Nanobody design against phosphoenolpyruvate--glycerone phosphotransferase

The target is phosphoenolpyruvate--glycerone phosphotransferase, possibly a single domain of it.

Target sequence: MSLGIVVVSHVPEIAAGIQRLLGQVAQDVSITIAGGTDDNQVGTSLTKITQAFDANHADELLAFYDLGSAKMNLEMAIEMSDKTVHLYDTALIESAYTAASLLQAAVPLADVEAQLAPLKIK

Starting nanobody: QVQLVETGGGLVQAGGSLRLSCAASGNTLSGFIMGWFRQAPGKQRELVAAIDFFGETYYADSVKGRFTISRDNTKGSVYLQMNSLKPEDTAVYYCAAGPPLNFGRGYIYWGRGTQVTVSS

Predicted complex (target, then binder):
Amino acid sequence: MSLGIVVVSHVPEIAAGIQRLLGQVAQDVSITIAGGTDDNQVGTSLTKITQAFDANHADELLAFYDLGSAKMNLEMAIEMSDKTVHLYDTALIESAYTAASLLQAAVPLADVEAQLAPLKIK
Amino acid sequence: QVQLVETGGGLVQAGGSLRLSCAASGNTLSGFIMGWFRQAPGKQRELVAAIDFFGETYYADSVKGRFTISRDNTKGSVYLQMNSLKPEDTAVYYCAAGPPLNFGRGYIYWGRGTQVTVSS
């Protein structure tokens, strides 16, 4: 309820696939996505990221992204948002899955972040 | 807070079988890897078997073909069927659970252990 996940990818199908994977293990965690440009080409969209933040049921978000070129749009969206957003420079699939499973188990954020720290690669 | 409780340990003759059970309280541990570790006196704790949420398994070479791990995702329970037991299997067996980084690392919940003693 209080913590949600946002997944950002340059490819719409990658974002959707990760959402599907996380949904298998984190039924009570709000998971929203932004994949591709506005016209679903390879890239990112500030509009889609903002919409993913807004559509998430949680007021505090853990955000994960695939490639470093997504980070500028993410930082811009974070600046624009009323929500607290934690942006992680971690391996995308591994860290999003770890966060989802831990949030589903009601693990406190500090302990979730301890489990994410070894996954930092960016 | 998740608590793991092991049952099913005991004394058994070599060649016999035991089934260990581990129940999670308050949580189904969706997405977690669950595993069994063992520690014999004077030895380091070792991973015996692990199973992820999707049913993929790992077994230590010393137990392959003799031990079978399984889980019930709806209960958050994990089981270890131990067949053809040897005196070398004598140890305290610990149930563990953690995020899915890999089978060997990242276990954050641990049971208190159950003694398995295999007599010759």

The site is mostly helical, with Val25 on one stretch of the target and Tyr97, Thr98, Ser101, Leu102 and Ala105 along another. Both chains are numbered sequentially, without antibody conventions. All structures and binding outcomes here are computed predictions, not laboratory measurements.

In the starting nanobody's CDR1, Asn27 hydrogen-bonds to the backbone of target Ala105, Ser30 touches Val25, the Gly31 backbone hydrogen-bonds to Tyr97, and Phe32 lies across Ser101, Leu102 and Ala105. In CDR2, Phe53 meets Val25 and Phe54 meets Tyr97. In CDR3, Pro99 rests on Thr98 and Gln115, Pro100 on Tyr97, and Leu101 on Leu119. Every mutation is in the nanobody, and each mutant is compared with the baseline, the best design so far.

With Phe53 to Tyr and Arg105 to Ser in place, the binder is predicted to match the baseline, which stays unchanged. Tyrosine keeps the ring against target Val25, so its hydroxyl seems tolerated. Neither residue at 105 holds a contact.

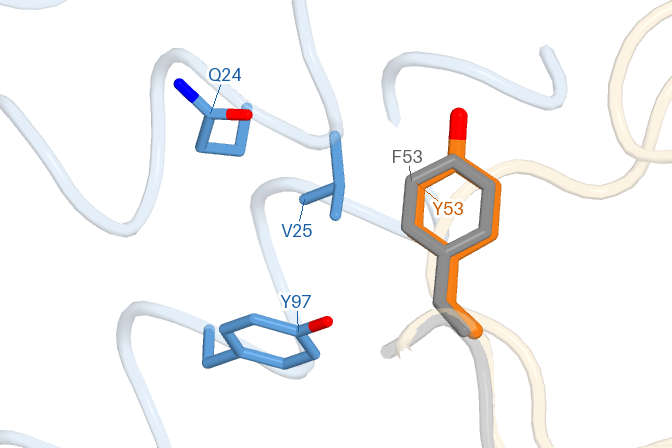
Phe53 to Tyr beside target Gln24, Val25 and Tyr97, with the old side chain gray, the new one orange and target residues blue. Throughout, dashed lines are the polar contacts of just the one model drawn; the text counts only contacts that most of the models share.

Following Ser30 to Ile and Ile108 to Leu, the target is expected to be bound less well. Ser30 sits against target Val25, while Ile108 only grazes Leu102 and Gln115. The mutant cannot be placed reliably, so crowding by the larger Ile30 is only a guess.

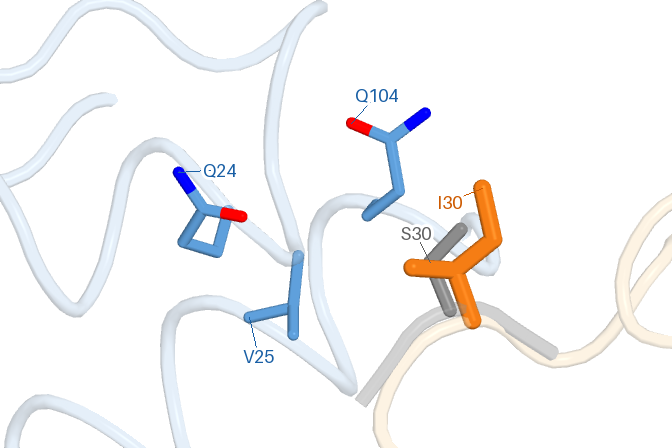
Ser30 to Ile, with target Gln24, Val25 and Gln104.

For the mutant carrying Ser30 to Pro and Gly106 to Phe, modelled association is disfavored relative to the baseline. Residue 30 trades target Val25 for Gln104, and residue 106 goes from brushing Gln115 to resting on Pro118. Both mutations restrict the backbone, and either could distort its loop.

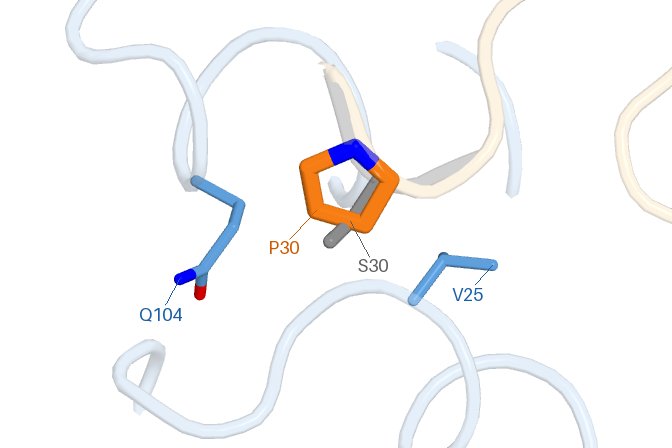
Ser30 to Pro, with target Val25 and Gln104.

With Phe53 to Ile, the binder is predicted to fall far below the baseline. The ring on target Val25 is gone, and no dependable binding geometry emerges. A branched aliphatic side chain seems a poor substitute for a flat face.

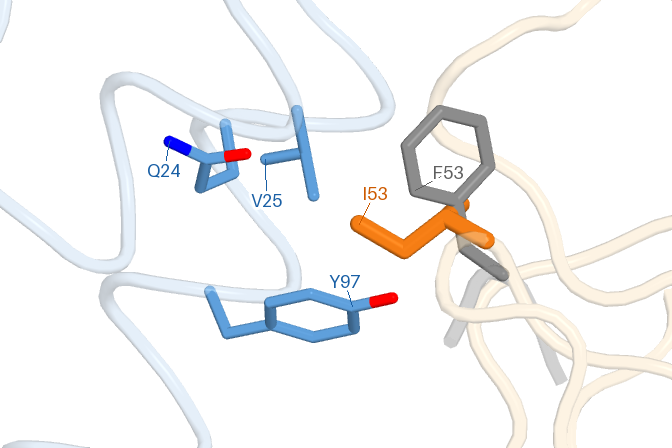
Phe53 to Ile, with target Gln24, Val25 and Tyr97.

After Phe53 to Met, the target is expected to be bound far less well, again with no trustworthy placement. Methionine is hydrophobic and flexible, yet only tyrosine has stood in for phenylalanine, suggesting that the contact with target Val25 needs an aromatic ring.

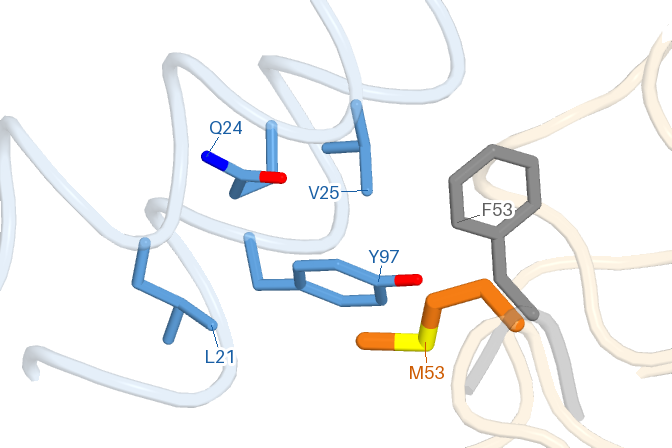
Phe53 to Met, with target Leu21, Gln24, Val25 and Tyr97.

For Phe54 to Met with Pro100 to Tyr, computed association is strongly disfavored. Both original residues lean on target Tyr97, and the mutant's position is uncertain. The cause could be the ring lost at 54, the bulk added at 100, or both.

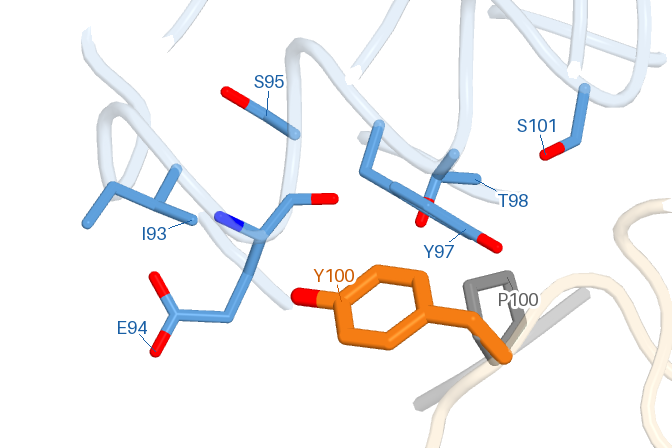
Pro100 to Tyr, with target residues including Glu94, Tyr97 and Thr98.

With Pro100 to Gly, the binder is predicted to outbind the baseline and replaces it. Residue 100 now only skims target Tyr97, but neighboring Leu101 gains contact with Glu94. Glycine's flexibility may let CDR3 settle better, outweighing the lost proline contact.

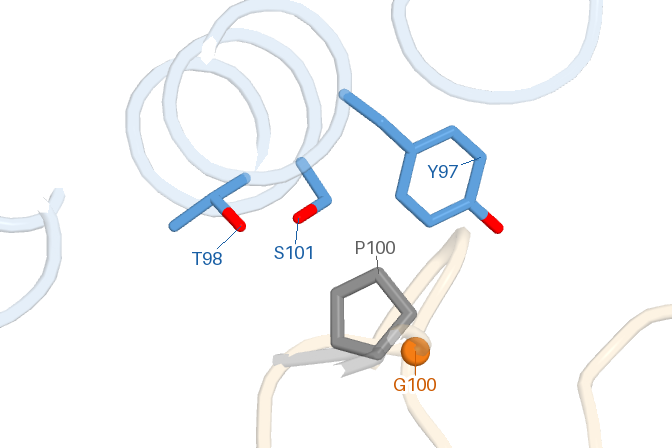
Pro100 to Gly, with target Tyr97, Thr98 and Ser101.

Following Pro99 to Asn, predicted binding is weaker. In the new baseline, Pro99 fits against target Thr98 and Leu102, whereas asparagine makes only glancing contact with Tyr97, Thr98, Ser101 and Gln115. The baseline's hydrogen bond from Ser30 to the target Val25 backbone also disappears. A compact nonpolar ring probably suits this patch better than an amide.

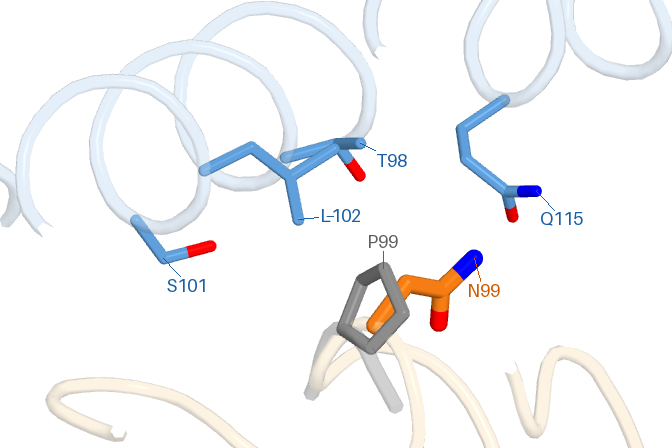
Pro99 to Asn, with target Thr98, Ser101, Leu102 and Gln115.

For Gly31 to Ser with Gly100 to Asp, modelled association is far less favorable, and no credible arrangement is found. Both glycines lie by target Tyr97, with Gly31 bonding to it through the backbone. A side chain at 31 might disrupt that bond, or a charge at 100 might sit badly near the ring.

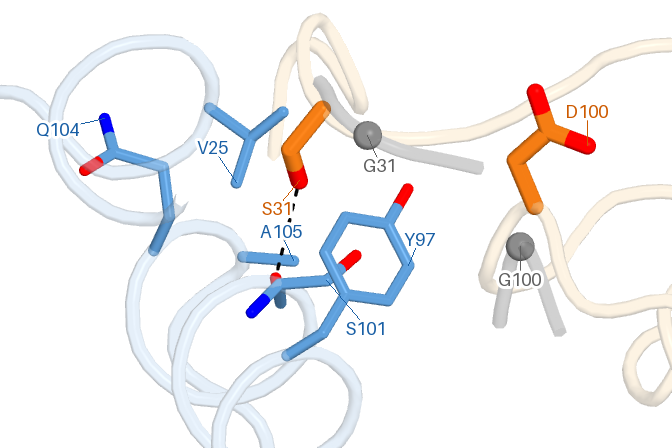
Gly31 to Ser and Gly100 to Asp, with target residues including Val25, Tyr97 and Ser101.

With Asn102 to Ser and Gly104 to Tyr, the binder is predicted to outperform the baseline, and both mutations carry forward. Neither CDR3 position holds a lasting contact before or after, but Phe54 gains target Val25. The effect may come through loop shape and cannot be assigned to either mutation alone.

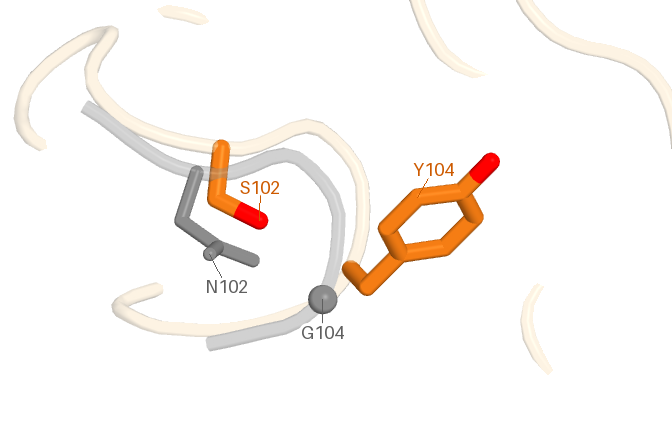
Asn102 to Ser and Gly104 to Tyr, with no target residue near enough to draw.

Following Asp52 to Ser and Tyr58 to Asn, the target is expected to be bound better, making this mutant the baseline. Neither CDR2 position engages the target in either form, so contacts do not explain the gain. The pair may help position Phe53 and Phe54.

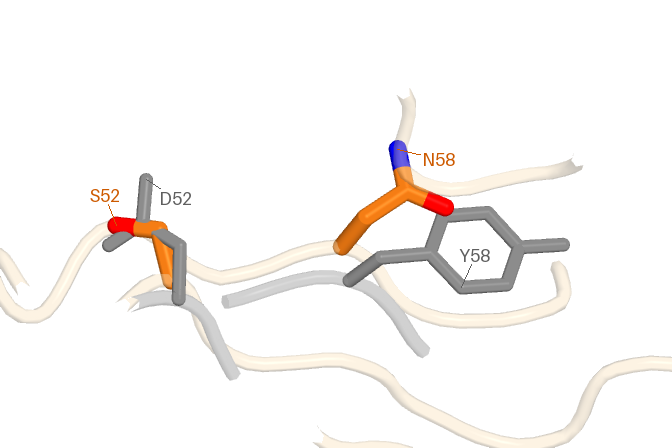
Asp52 to Ser and Tyr58 to Asn, with no target residue in range.

For Pro99 to Val with Gly100 to Tyr, computed association is disfavored. Valine keeps the contacts with target Thr98 and Leu102, and tyrosine, like glycine, only brushes Tyr97. The contacts offer no explanation, though a change in backbone preference is plausible.

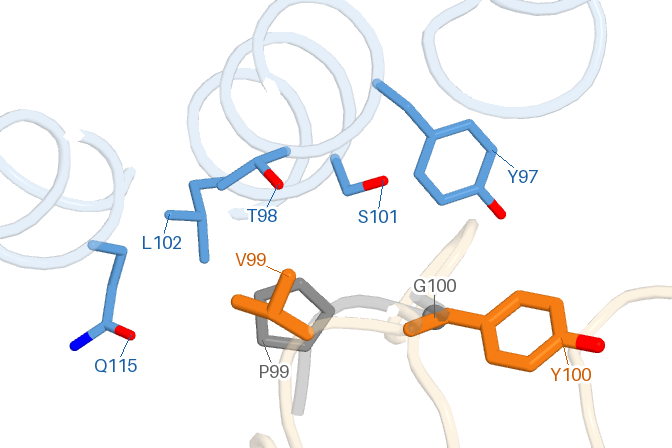
Pro99 to Val and Gly100 to Tyr, with target residues including Tyr97, Thr98 and Leu102.

With Met34 to Leu and Glu56 to Asp, the binder is predicted to match the baseline, which is retained. Both are conservative mutations at positions with no persistent target contact, old or new.

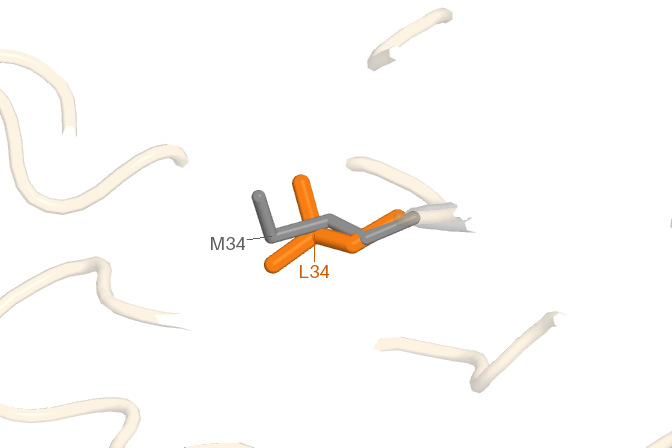
Met34 to Leu, with no target residue nearby.

Following Phe32 to Ile and Phe53 to Gly, predicted binding is far weaker. Ile32 keeps target Ser101 and Ala105 but loses Leu102, and Gly53 scarcely reaches Val25. The hydrogen bonds from Ser30 and Gly31 vanish, and new contacts of Phe54 with target Gln24 and Tyr109 with target Val107 do not compensate. Losing the ring at 53 could account for this, leaving the cost of Ile32 unknown.

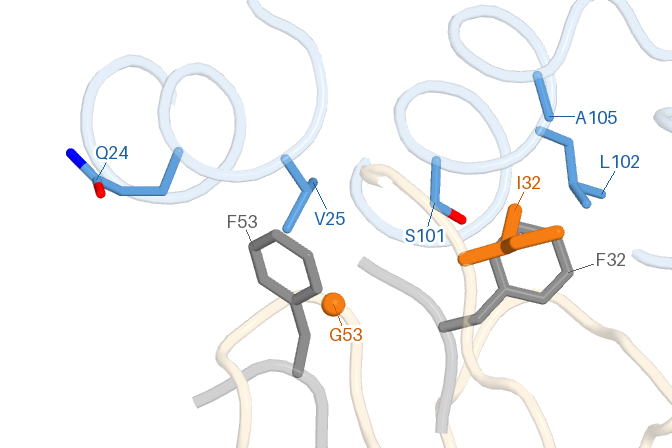
Phe32 to Ile and Phe53 to Gly, with target Gln24, Val25, Ser101, Leu102 and Ala105.

For Met34 to Leu alone, modelled association is on par with the baseline, and the mutation is not kept. Neither side chain settles against the target, consistent with the neutral result alongside Glu56 to Asp.

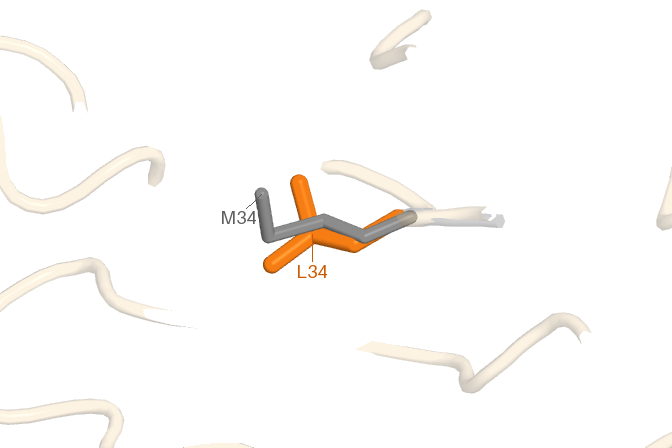
Met34 to Leu, with no target residue close enough to show.

The best design combines Asp52 to Ser, Tyr58 to Asn, Pro100 to Gly, Asn102 to Ser and Gly104 to Tyr. It is predicted to bind far better than the starting nanobody, with moderate confidence in the modelled interface.

Final sequence: QVQLVETGGGLVQAGGSLRLSCAASGNTLSGFIMGWFRQAPGKQRELVAAISFFGETNYADSVKGRFTISRDNTKGSVYLQMNSLKPEDTAVYYCAAGPGLSFYRGYIYWGRGTQVTVSS

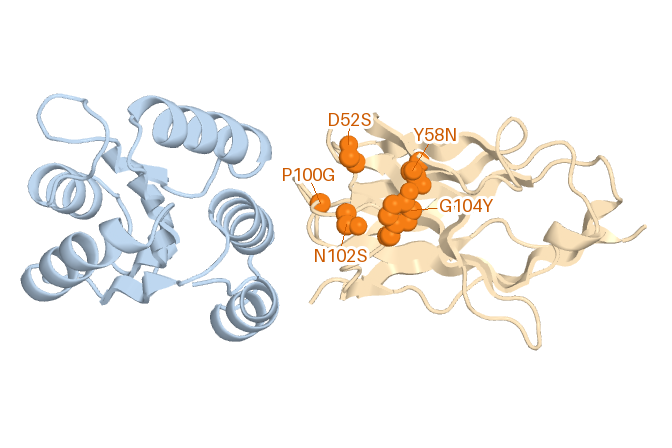
The final complex, with the target pale blue, the binder pale orange and the side chains that differ from the start as orange spheres.

For this target, the predictions favor an aromatic ring at binder position 53 against Val25, proline at 99 against Thr98 and Leu102, and glycine at 100 beside Tyr97. They also favor Ser52 with Asn58 and Ser102 with Tyr104, apparently indirectly. The best model retains Phe32 over target Ser101, Leu102 and Ala105, Phe54 against Leu21, Val25 and Tyr97, Leu101 against Glu94 and Leu119, and Ile108 against Gln115, along with hydrogen bonds from Asn27, Ser30 and Gly31. None of these residues is tested alone. The predictions argue against nonaromatic residues at 53 and asparagine at 99 and, less firmly because the evidence comes from paired mutations, against replacing Ser30, Gly31, Phe32 or Phe54, or putting bulk or charge at 100.